Client: What is the target, and where is its site?

Consultant: It is a DUF1330 domain-containing protein from unclassified Paracoccaceae, possibly a single domain of it. The site spans an acidic helical surface with hydrophobic patches, plus neighbouring strands and loops bearing arginines. All structures and binding outcomes here are computed predictions rather than measurements.

Client: This is the target sequence: MRGVLMKKAYGIVVYESILDEAKLEAYVELAPKAFDKYGAKFLTRGYPSVLKENARNERTVVVEFPSVEQAEAFYESDEYQLALEALGDGAVRSYKICEAF

And this is the starting nanobody: QVQLVESGGGSVQAGGSLRLSCAASGSTSSIYGMGWFRQAPGKEREGVAALDVYKGKTYYANSVKGRFTVSLDNAKNTVYLQMNSLKPEDTALYYCAAARDEFFSLNWARWFQYWGQGTQVTVSA

Predicted complex (target, then binder):
């Protein structure tokens, strides 16, 4: 029996600066637990291969979630919030959740 | 487009030594971390050792500290794993892995984007 399929969603994270590497290292130890729990799949992660226009050579992450609801639940989860607490002011980044077509 | 090719696996008696090699080719300037993971039958893949390619800092699982040494030959884009005092519990398929930024951890395979095919290490009692 088929129902309405949930559209995938993308967490799009663009770093502007790394201010404290130790805090980012602590984030790296904590964040995977949340990614695993919420079915996250990295589509890309790392420094860009090509830069155009005003782009900066900073870490860019695109992670795929099963739905917008799961992507937001991941962000608000206890597990991810602990990782964000560890990151603290160690990085400046933008984080957006975009629904797939 | 990074290819990783492991070699040096084999069978050895407990207490023996082996040296694994992992040659990286392709867009190797995009590699910031290289390391070794292993998986025994029926177990989850686990981190063994890694290094930061540019800063040279090394990381080891507690189970291998003092016995295993990871090193890099920059000229050959090759990472090595020297495994001494081998135990039967070291028996596993050993994978080379590489990370596309400097923020990775042995505790989490998901931070590594490139993987080799694996080389078998078997340690008999």
């Amino acid at each position: 029996m088929r129902g309405v399929l949930m559209k995938k969603a993308y967490g799009i994270v663009v770093y502007e600066s790394i201010l404290d590497e130790a805090k980012l290292e602590a984030y790296v130890e904590l964040a995977p637990k949340a990614f695993d729990k919420y079915g996250a799949k990295f589509l890309t992660r790392g420094y860009p291969s090509v830069l155009k226009e005003n782009a900066r050579n900073e870490r860019t992450v695109v992670v795929e979630f099963p739905s917008v609801e799961q992507a937001e639940a991941f962000y608000e989860s206890d597990e991810y919030q602990l990782a964000l607490e560890a990151l603290g002011d160690g990085a400046v980044r933008s984080y957006k959740i975009c629904e797939a077509f | 487009q990074v290819q990783l090719v492991e070699s040096g696996g084999g069978s050895v008696q407990a207490g023996g030594s082996l040296r694994l090699s992992c040659a990286a080719s392709g867009s190797t300037s995009s590699i910031y971390g290289m390391g070794w993971f292993r998986q025994a039958p029926g177990k989850e893949r686990e981190g063994v050792a890694a290094l930061d390619v540019y800063k040279g800092k090394t990381y080891y699982a507690n189970s291998v500290k003092g016995r295993f040494t990871v090193s890099l030959d920059n000229a050959k884009n090759t990472v090595y794993l020297q495994m001494n005092s081998l135990k039967p519990e070291d028996t596993a398929l050993y994978y080379c892995a590489a990370a596309r930024d400097e923020f990775f951890s042995l505790n989490w395979a998901r931070w590594f984007q490139y993987w080799g095919q694996g080389t078998q290490v078997t340690v008999s009692a």

What does Y32N/W111R do to the binder?

Consultant: It brings a large predicted loss. In CDR1, Y32 rests on target Y47. In CDR3, W111 lies against target V28, P32, F42 and R45 and hydrogen-bonds to the V28 backbone. The mutant has no reliable pose, but arginine plausibly suits this largely hydrophobic patch poorly, especially beside target R45.

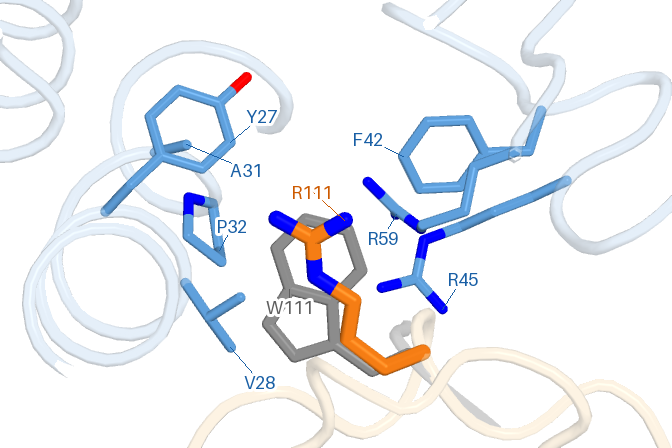
W111R is overlaid on the parent pose near target V28, P32, F42 and R45, with the old side chain gray, the new orange and target residues blue. Each close-up shows one of several predicted models, with close polar atoms joined by dashes; the text follows the consensus of the predictions, so the two can differ.

Client: And Y32R/W111Y, at the same positions?

Consultant: The modelled interaction gets stronger, and this becomes the parent sequence. R32 still leans on target Y47, while Y111 keeps the tryptophan's packing partners and hydrogen bond. Tyrosine apparently does the same job with a smaller ring, though the unchanged contacts leave the gain unexplained.

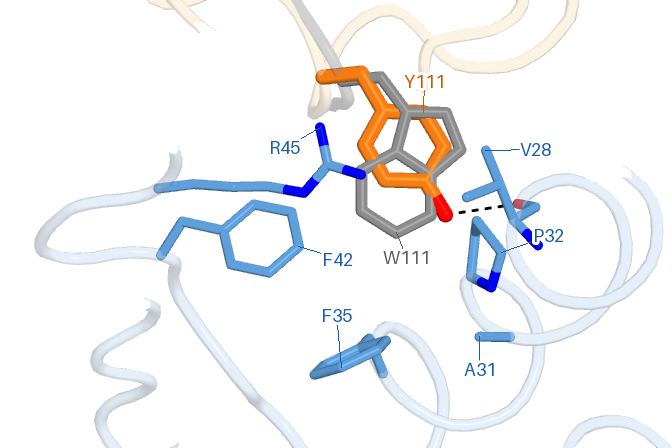
W111Y is shown with target V28, P32, F42 and R45.

Client: What about R100K/S105D in CDR3?

Consultant: It is predicted to bind far worse. K100 keeps the arginine's hydrogen bond to target S49 and adds a backbone bond with target Y47. However, D105 loses the serine's bond to target E29, binder N107 also releases that glutamate, and binder F103 shifts from target I18 and E21 toward V28. Repulsion between D105 and target E29 is a likely contributor.

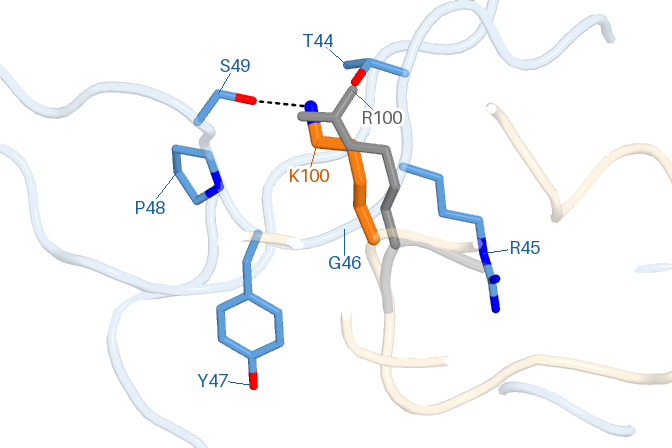
R100K is shown with target Y47 and S49.

Client: How does R32L/F104W fare?

Consultant: The modelled interaction gets much weaker. In the parent sequence, R32 contacts target Y47, and F104 in CDR3 only grazes target V28. Leucine may suit that tyrosine less, or tryptophan may crowd the loop, but there is no dependable pose to judge from.

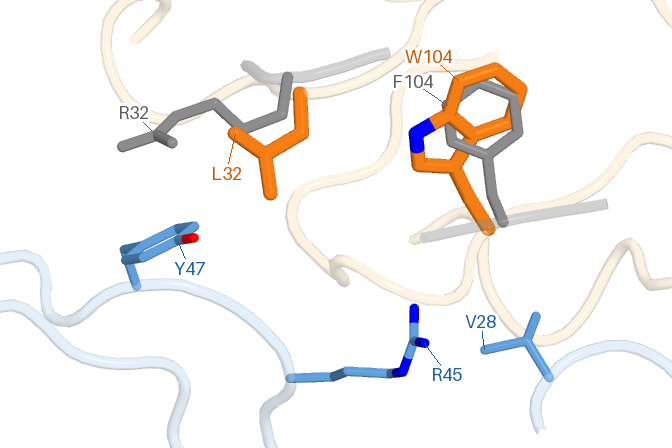
R32L/F104W is overlaid on the parent pose near target V28, R45 and Y47.

Client: What comes of G33T/W108Y?

Consultant: A predicted gain, so both replacements join the parent sequence. In CDR3, W108 lies along target E29, P32 and K33, bonding to the E29 backbone. Y108 instead sits on target P32 and D36, and its hydrogen bond to D36 may help. Position 33 in CDR1 makes no lasting contact either way, but could contribute indirectly.

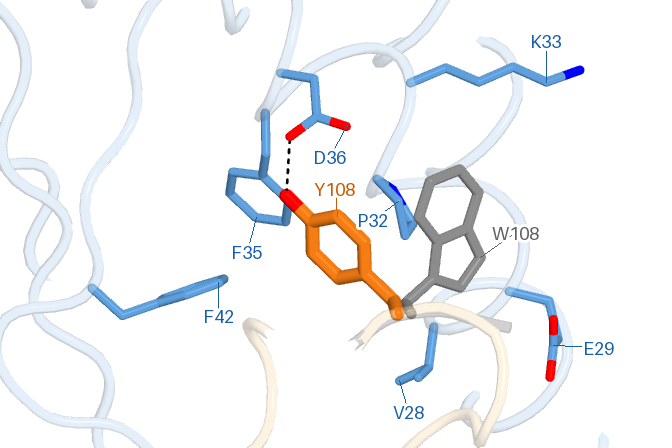
W108Y is shown with target E29, P32, K33 and D36.

Client: And S30R/M34Y/R100F?

Consultant: This mutant is expected to enhance affinity and becomes the parent sequence. Unlike serine, the long R30 in CDR1 reaches target S49, resting against it and bonding to its backbone. F100 gives up the arginine's bond to that serine but retains a backbone bond with target Y47, while position 34 stays off the interface. The new CDR1 contact may matter, although no replacement is isolated.

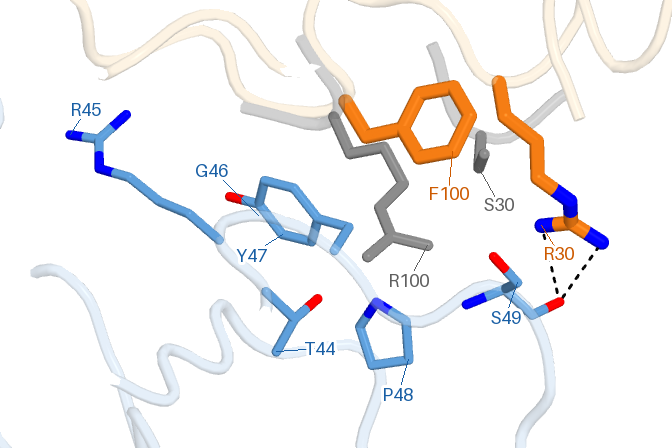
S30R/R100F is shown with target Y47, P48 and S49.

Client: What happens with F103Y/Y111M?

Consultant: There is a large predicted loss, with no trustworthy pose. Binder F103 normally nestles among target I18, E21, L24, E25 and R59, where an extra hydroxyl may not fit. M111 lacks both the ring that covers target P32 and F42 and the hydroxyl that bonds to target V28.

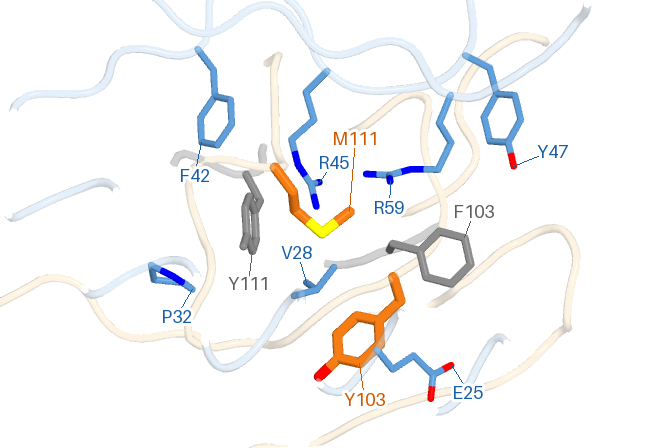
F103Y/Y111M is overlaid on the parent pose near target E25, V28, F42 and R59.

Client: How about F104L/S105H/N107Y?

Consultant: The modelled interaction gets far weaker. H105 preserves the hydrogen bond to target E29, but Y107 loses the asparagine's light touch there, and position 104 brushes target R45 instead of V28 and E29. Binder F103 also leaves target I18 and E21, suggesting that these peripheral residues help position it.

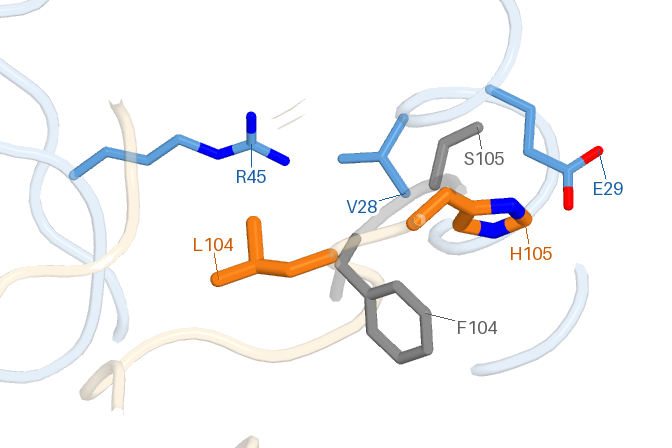
F104L/S105H is shown with target V28, E29 and R45.

Client: What is the prediction for K55H/D101R/Y108Q?

Consultant: It is expected to reduce affinity sharply, and its placement is uncertain. The parent sequence pairs K55 in CDR2 with target E21, and D101 with target R45 and R59. Histidine is mostly neutral, and R101 would face two positive charges, so those salt bridges probably disappear. Q108 also removes the ring lying on target P32.

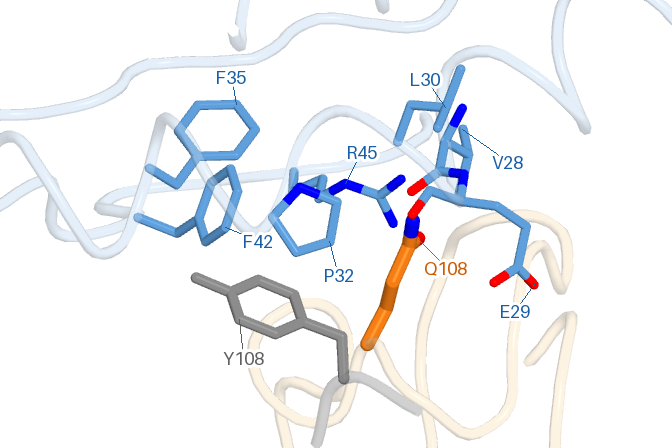
Y108Q is overlaid on the parent pose near target E29, P32 and F35.

Client: And K55V/Y111H?

Consultant: That mutant is predicted to bind much worse, and its contacts cannot be read reliably. Valine cannot replace the lysine's salt bridge to target E21. Histidine, smaller and more polar than tyrosine, may fail to cover target P32 and F42 while reaching the V28 backbone.

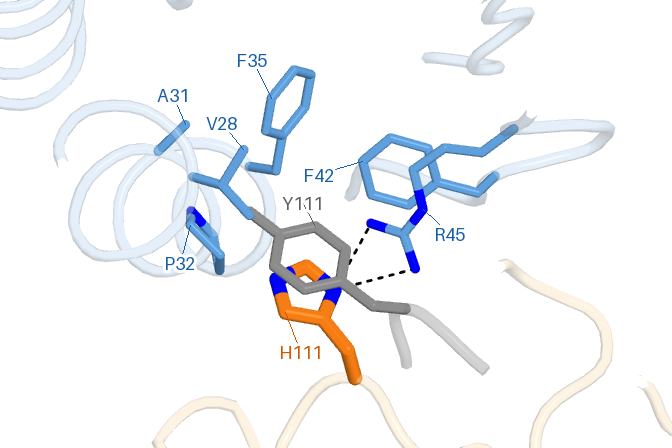
Y111H is shown with target V28, P32 and F42.

Client: Where does D101I/F103Y/Y108W lead?

Consultant: To a large predicted loss, without a settled pose. Isoleucine removes the charge facing target R45 and R59, and Y103 brings a hydroxyl toward target I18 and L24. Tryptophan at 108 is accommodated in earlier parent sequences, so the other replacements are likelier causes, though the bond to target D36 may go too.

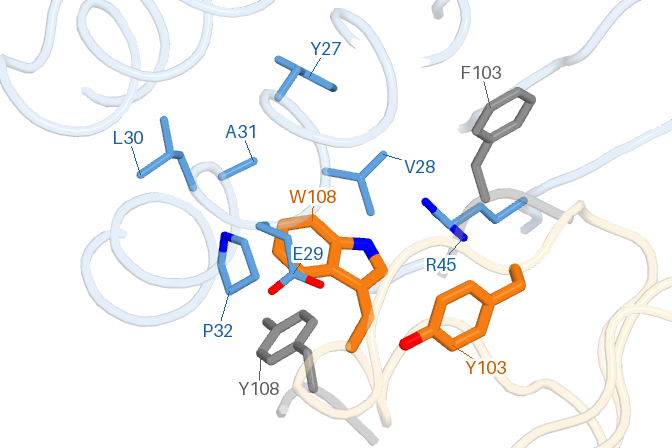
F103Y/Y108W is overlaid on the parent pose near target V28, E29, P32 and R45.

Client: What does F103P/N107S do?

Consultant: The modelled interaction gets much weaker, leaving no credible pose. Besides burying its ring, F103 hydrogen-bonds through its backbone to target R45. Proline lacks the aromatic ring and constrains the backbone, so it could disturb both. N107 only skims target E29, making it the lesser suspect.

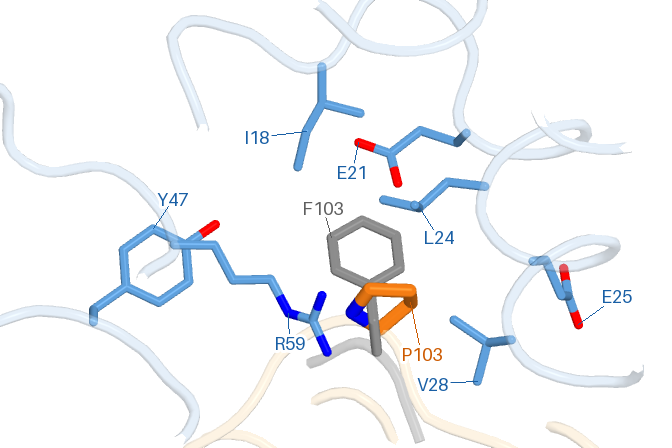
F103P is shown with target I18, E21, L24, E25 and R59.

Client: How does K55R/F103M/N107Y compare?

Consultant: It is predicted to bind far worse. R55 maintains the salt bridge to target E21, but M103 abandons the phenylalanine's pocket and merely brushes target R45, while Y107 has no stable contact. Binder F104 moves onto target L24 and E25, and binder Y108 and Y111 lose their bonds to target D36 and V28. Losing the ring at 103 may unsettle the whole loop.

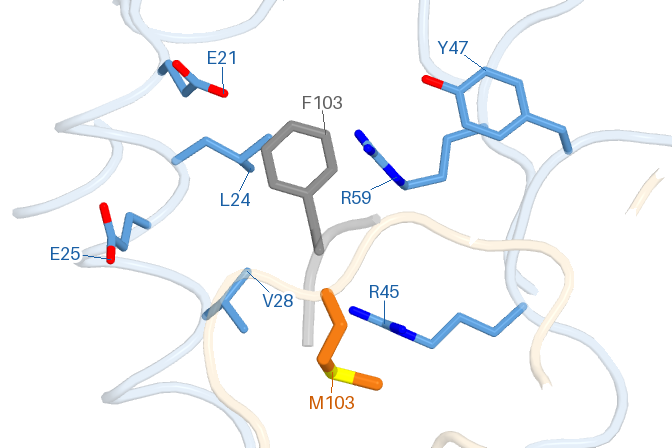
F103M is shown with target L24, E25, R45 and R59.

Client: What about D101Q/F104V/Y111E?

Consultant: A large predicted loss follows, with no clear docking position. Glutamine cannot form the aspartate's salt bridges to target R45 and R59, and E111 puts a charge where a ring meets target V28, P32 and F42. Either could be costly, and V104 also shrinks a residue at the interface's edge.

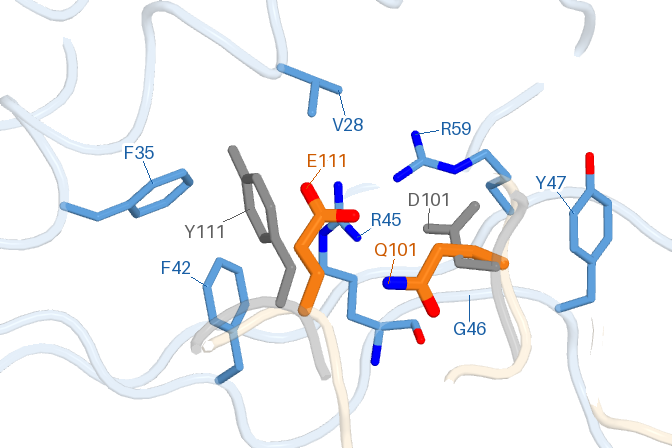
D101Q/Y111E is overlaid on the parent pose near target V28, F42, R45 and R59.

Client: And R30Y/R32H/N107Q?

Consultant: This is expected to reduce affinity greatly. It removes both CDR1 arginines, which lie against target S49 and Y47, and lengthens a side chain near target E29. The rings may not reproduce arginine's flexible reach, but without a reliable pose the cause stays open.

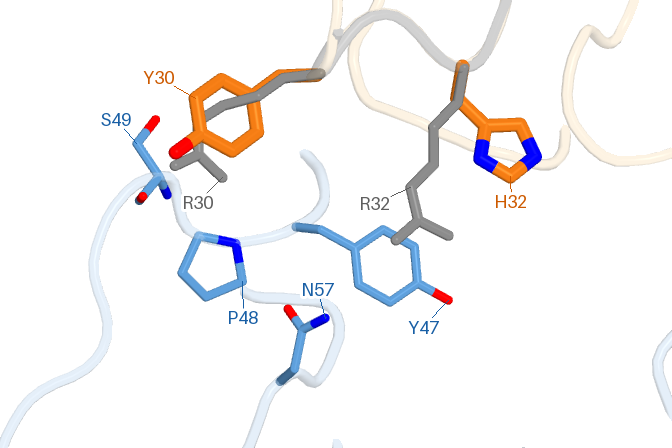
R30Y/R32H is overlaid on the parent pose near target Y47 and S49.

Client: How does F103L/Y108D/Y111F turn out?

Consultant: The modelled interaction gets far weaker, and the pose is unresolved. Leucine offers the pocket around target L24 less surface than phenylalanine. D108 would set an acid beside target D36, the tyrosine's hydrogen-bond partner, and F111 has no hydroxyl for the target V28 backbone. Any of these could contribute.

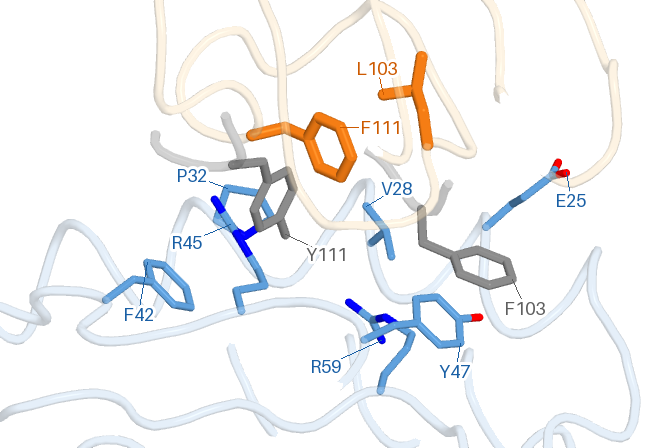
F103L/Y111F is shown with target E25, V28, F42 and R59.

Client: What of R32Y/F103L?

Consultant: It is predicted to bind worse. Y32 still rests on target Y47. L103 keeps target L24, R59 and the backbone bond to R45, but no longer reaches I18, E21 or E25. Binder E102 gains a salt bridge to target R59, which apparently cannot offset the emptier pocket or any cost of R32Y.

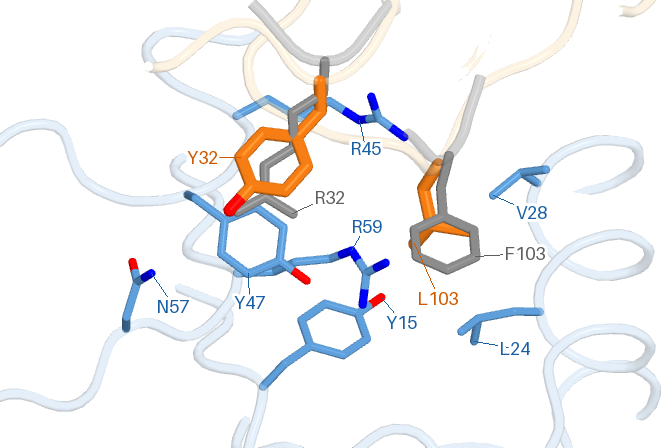
R32Y/F103L is shown with target L24, R45, Y47 and R59.

Client: And E102D/F103Y?

Consultant: The predicted loss is large, with no convincing pose. E102 lies against target Y47 and hydrogen-bonds to it, which the shorter aspartate may not manage. Every mutant containing F103Y fares badly, hinting that the pocket by target I18 and L24 disfavors a hydroxyl, although that replacement never appears alone.

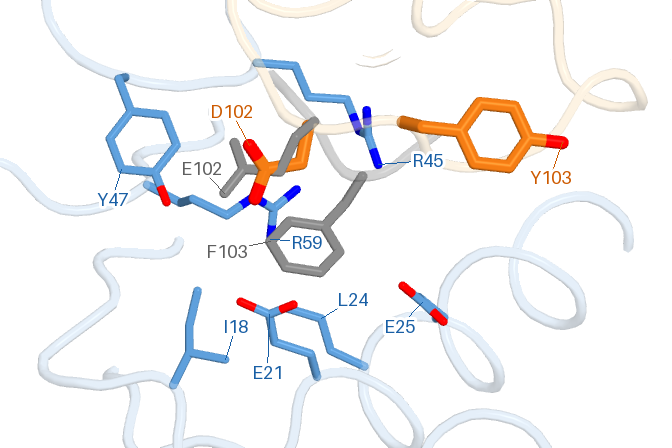
E102D/F103Y is overlaid on the parent pose near target I18, L24, Y47 and R59.

Client: Which design is best overall?

Consultant: The one carrying S30R/Y32R/G33T/M34Y/R100F/W108Y/W111Y, which is predicted to bind far better than the start and has a confidently modelled interface. Its sequence is: QVQLVESGGGSVQAGGSLRLSCAASGSTSRIRTYGWFRQAPGKEREGVAALDVYKGKTYYANSVKGRFTVSLDNAKNTVYLQMNSLKPEDTALYYCAAAFDEFFSLNYARYFQYWGQGTQVTVSA

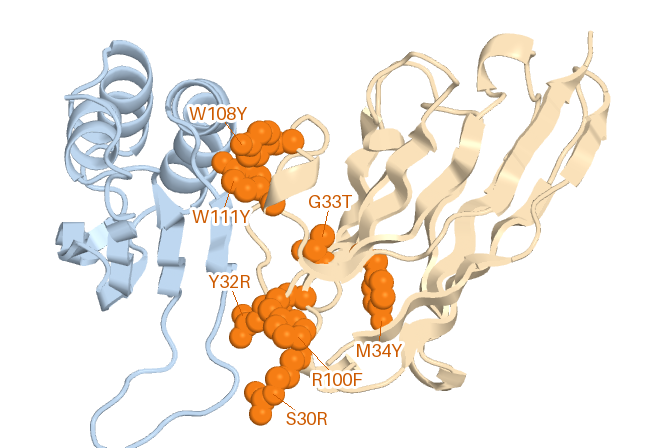
The whole final complex shows the target in pale blue, the binder in pale orange and side chains differing from the start as orange spheres.

Client: So what does this target want from a binder?

Consultant: The predictions favor a CDR3 that combines aromatic packing with matched charges. That means phenylalanine at 103 by target I18 and L24, tyrosine at 111 covering target P32 and F42 while bonding to the V28 backbone, and tyrosine at 108 bonding to target D36. Binder D101 pairs with target R45 and R59, while binder K55 and R110 pair with target E21 and D36, respectively.

Around that core, they favor a small neutral hydrogen-bond donor at 105 for target E29, glutamate at 102 for target Y47, and arginines at 30 and 32 along the target's Y47 to S49 loop. Because the replacements come in groups, individual preferences remain inferences. The predictions argue against placing like charges together, removing the acid at 101, replacing F103 or reshaping its neighbours, and giving 111 anything but a large aromatic side chain that can donate a hydrogen bond.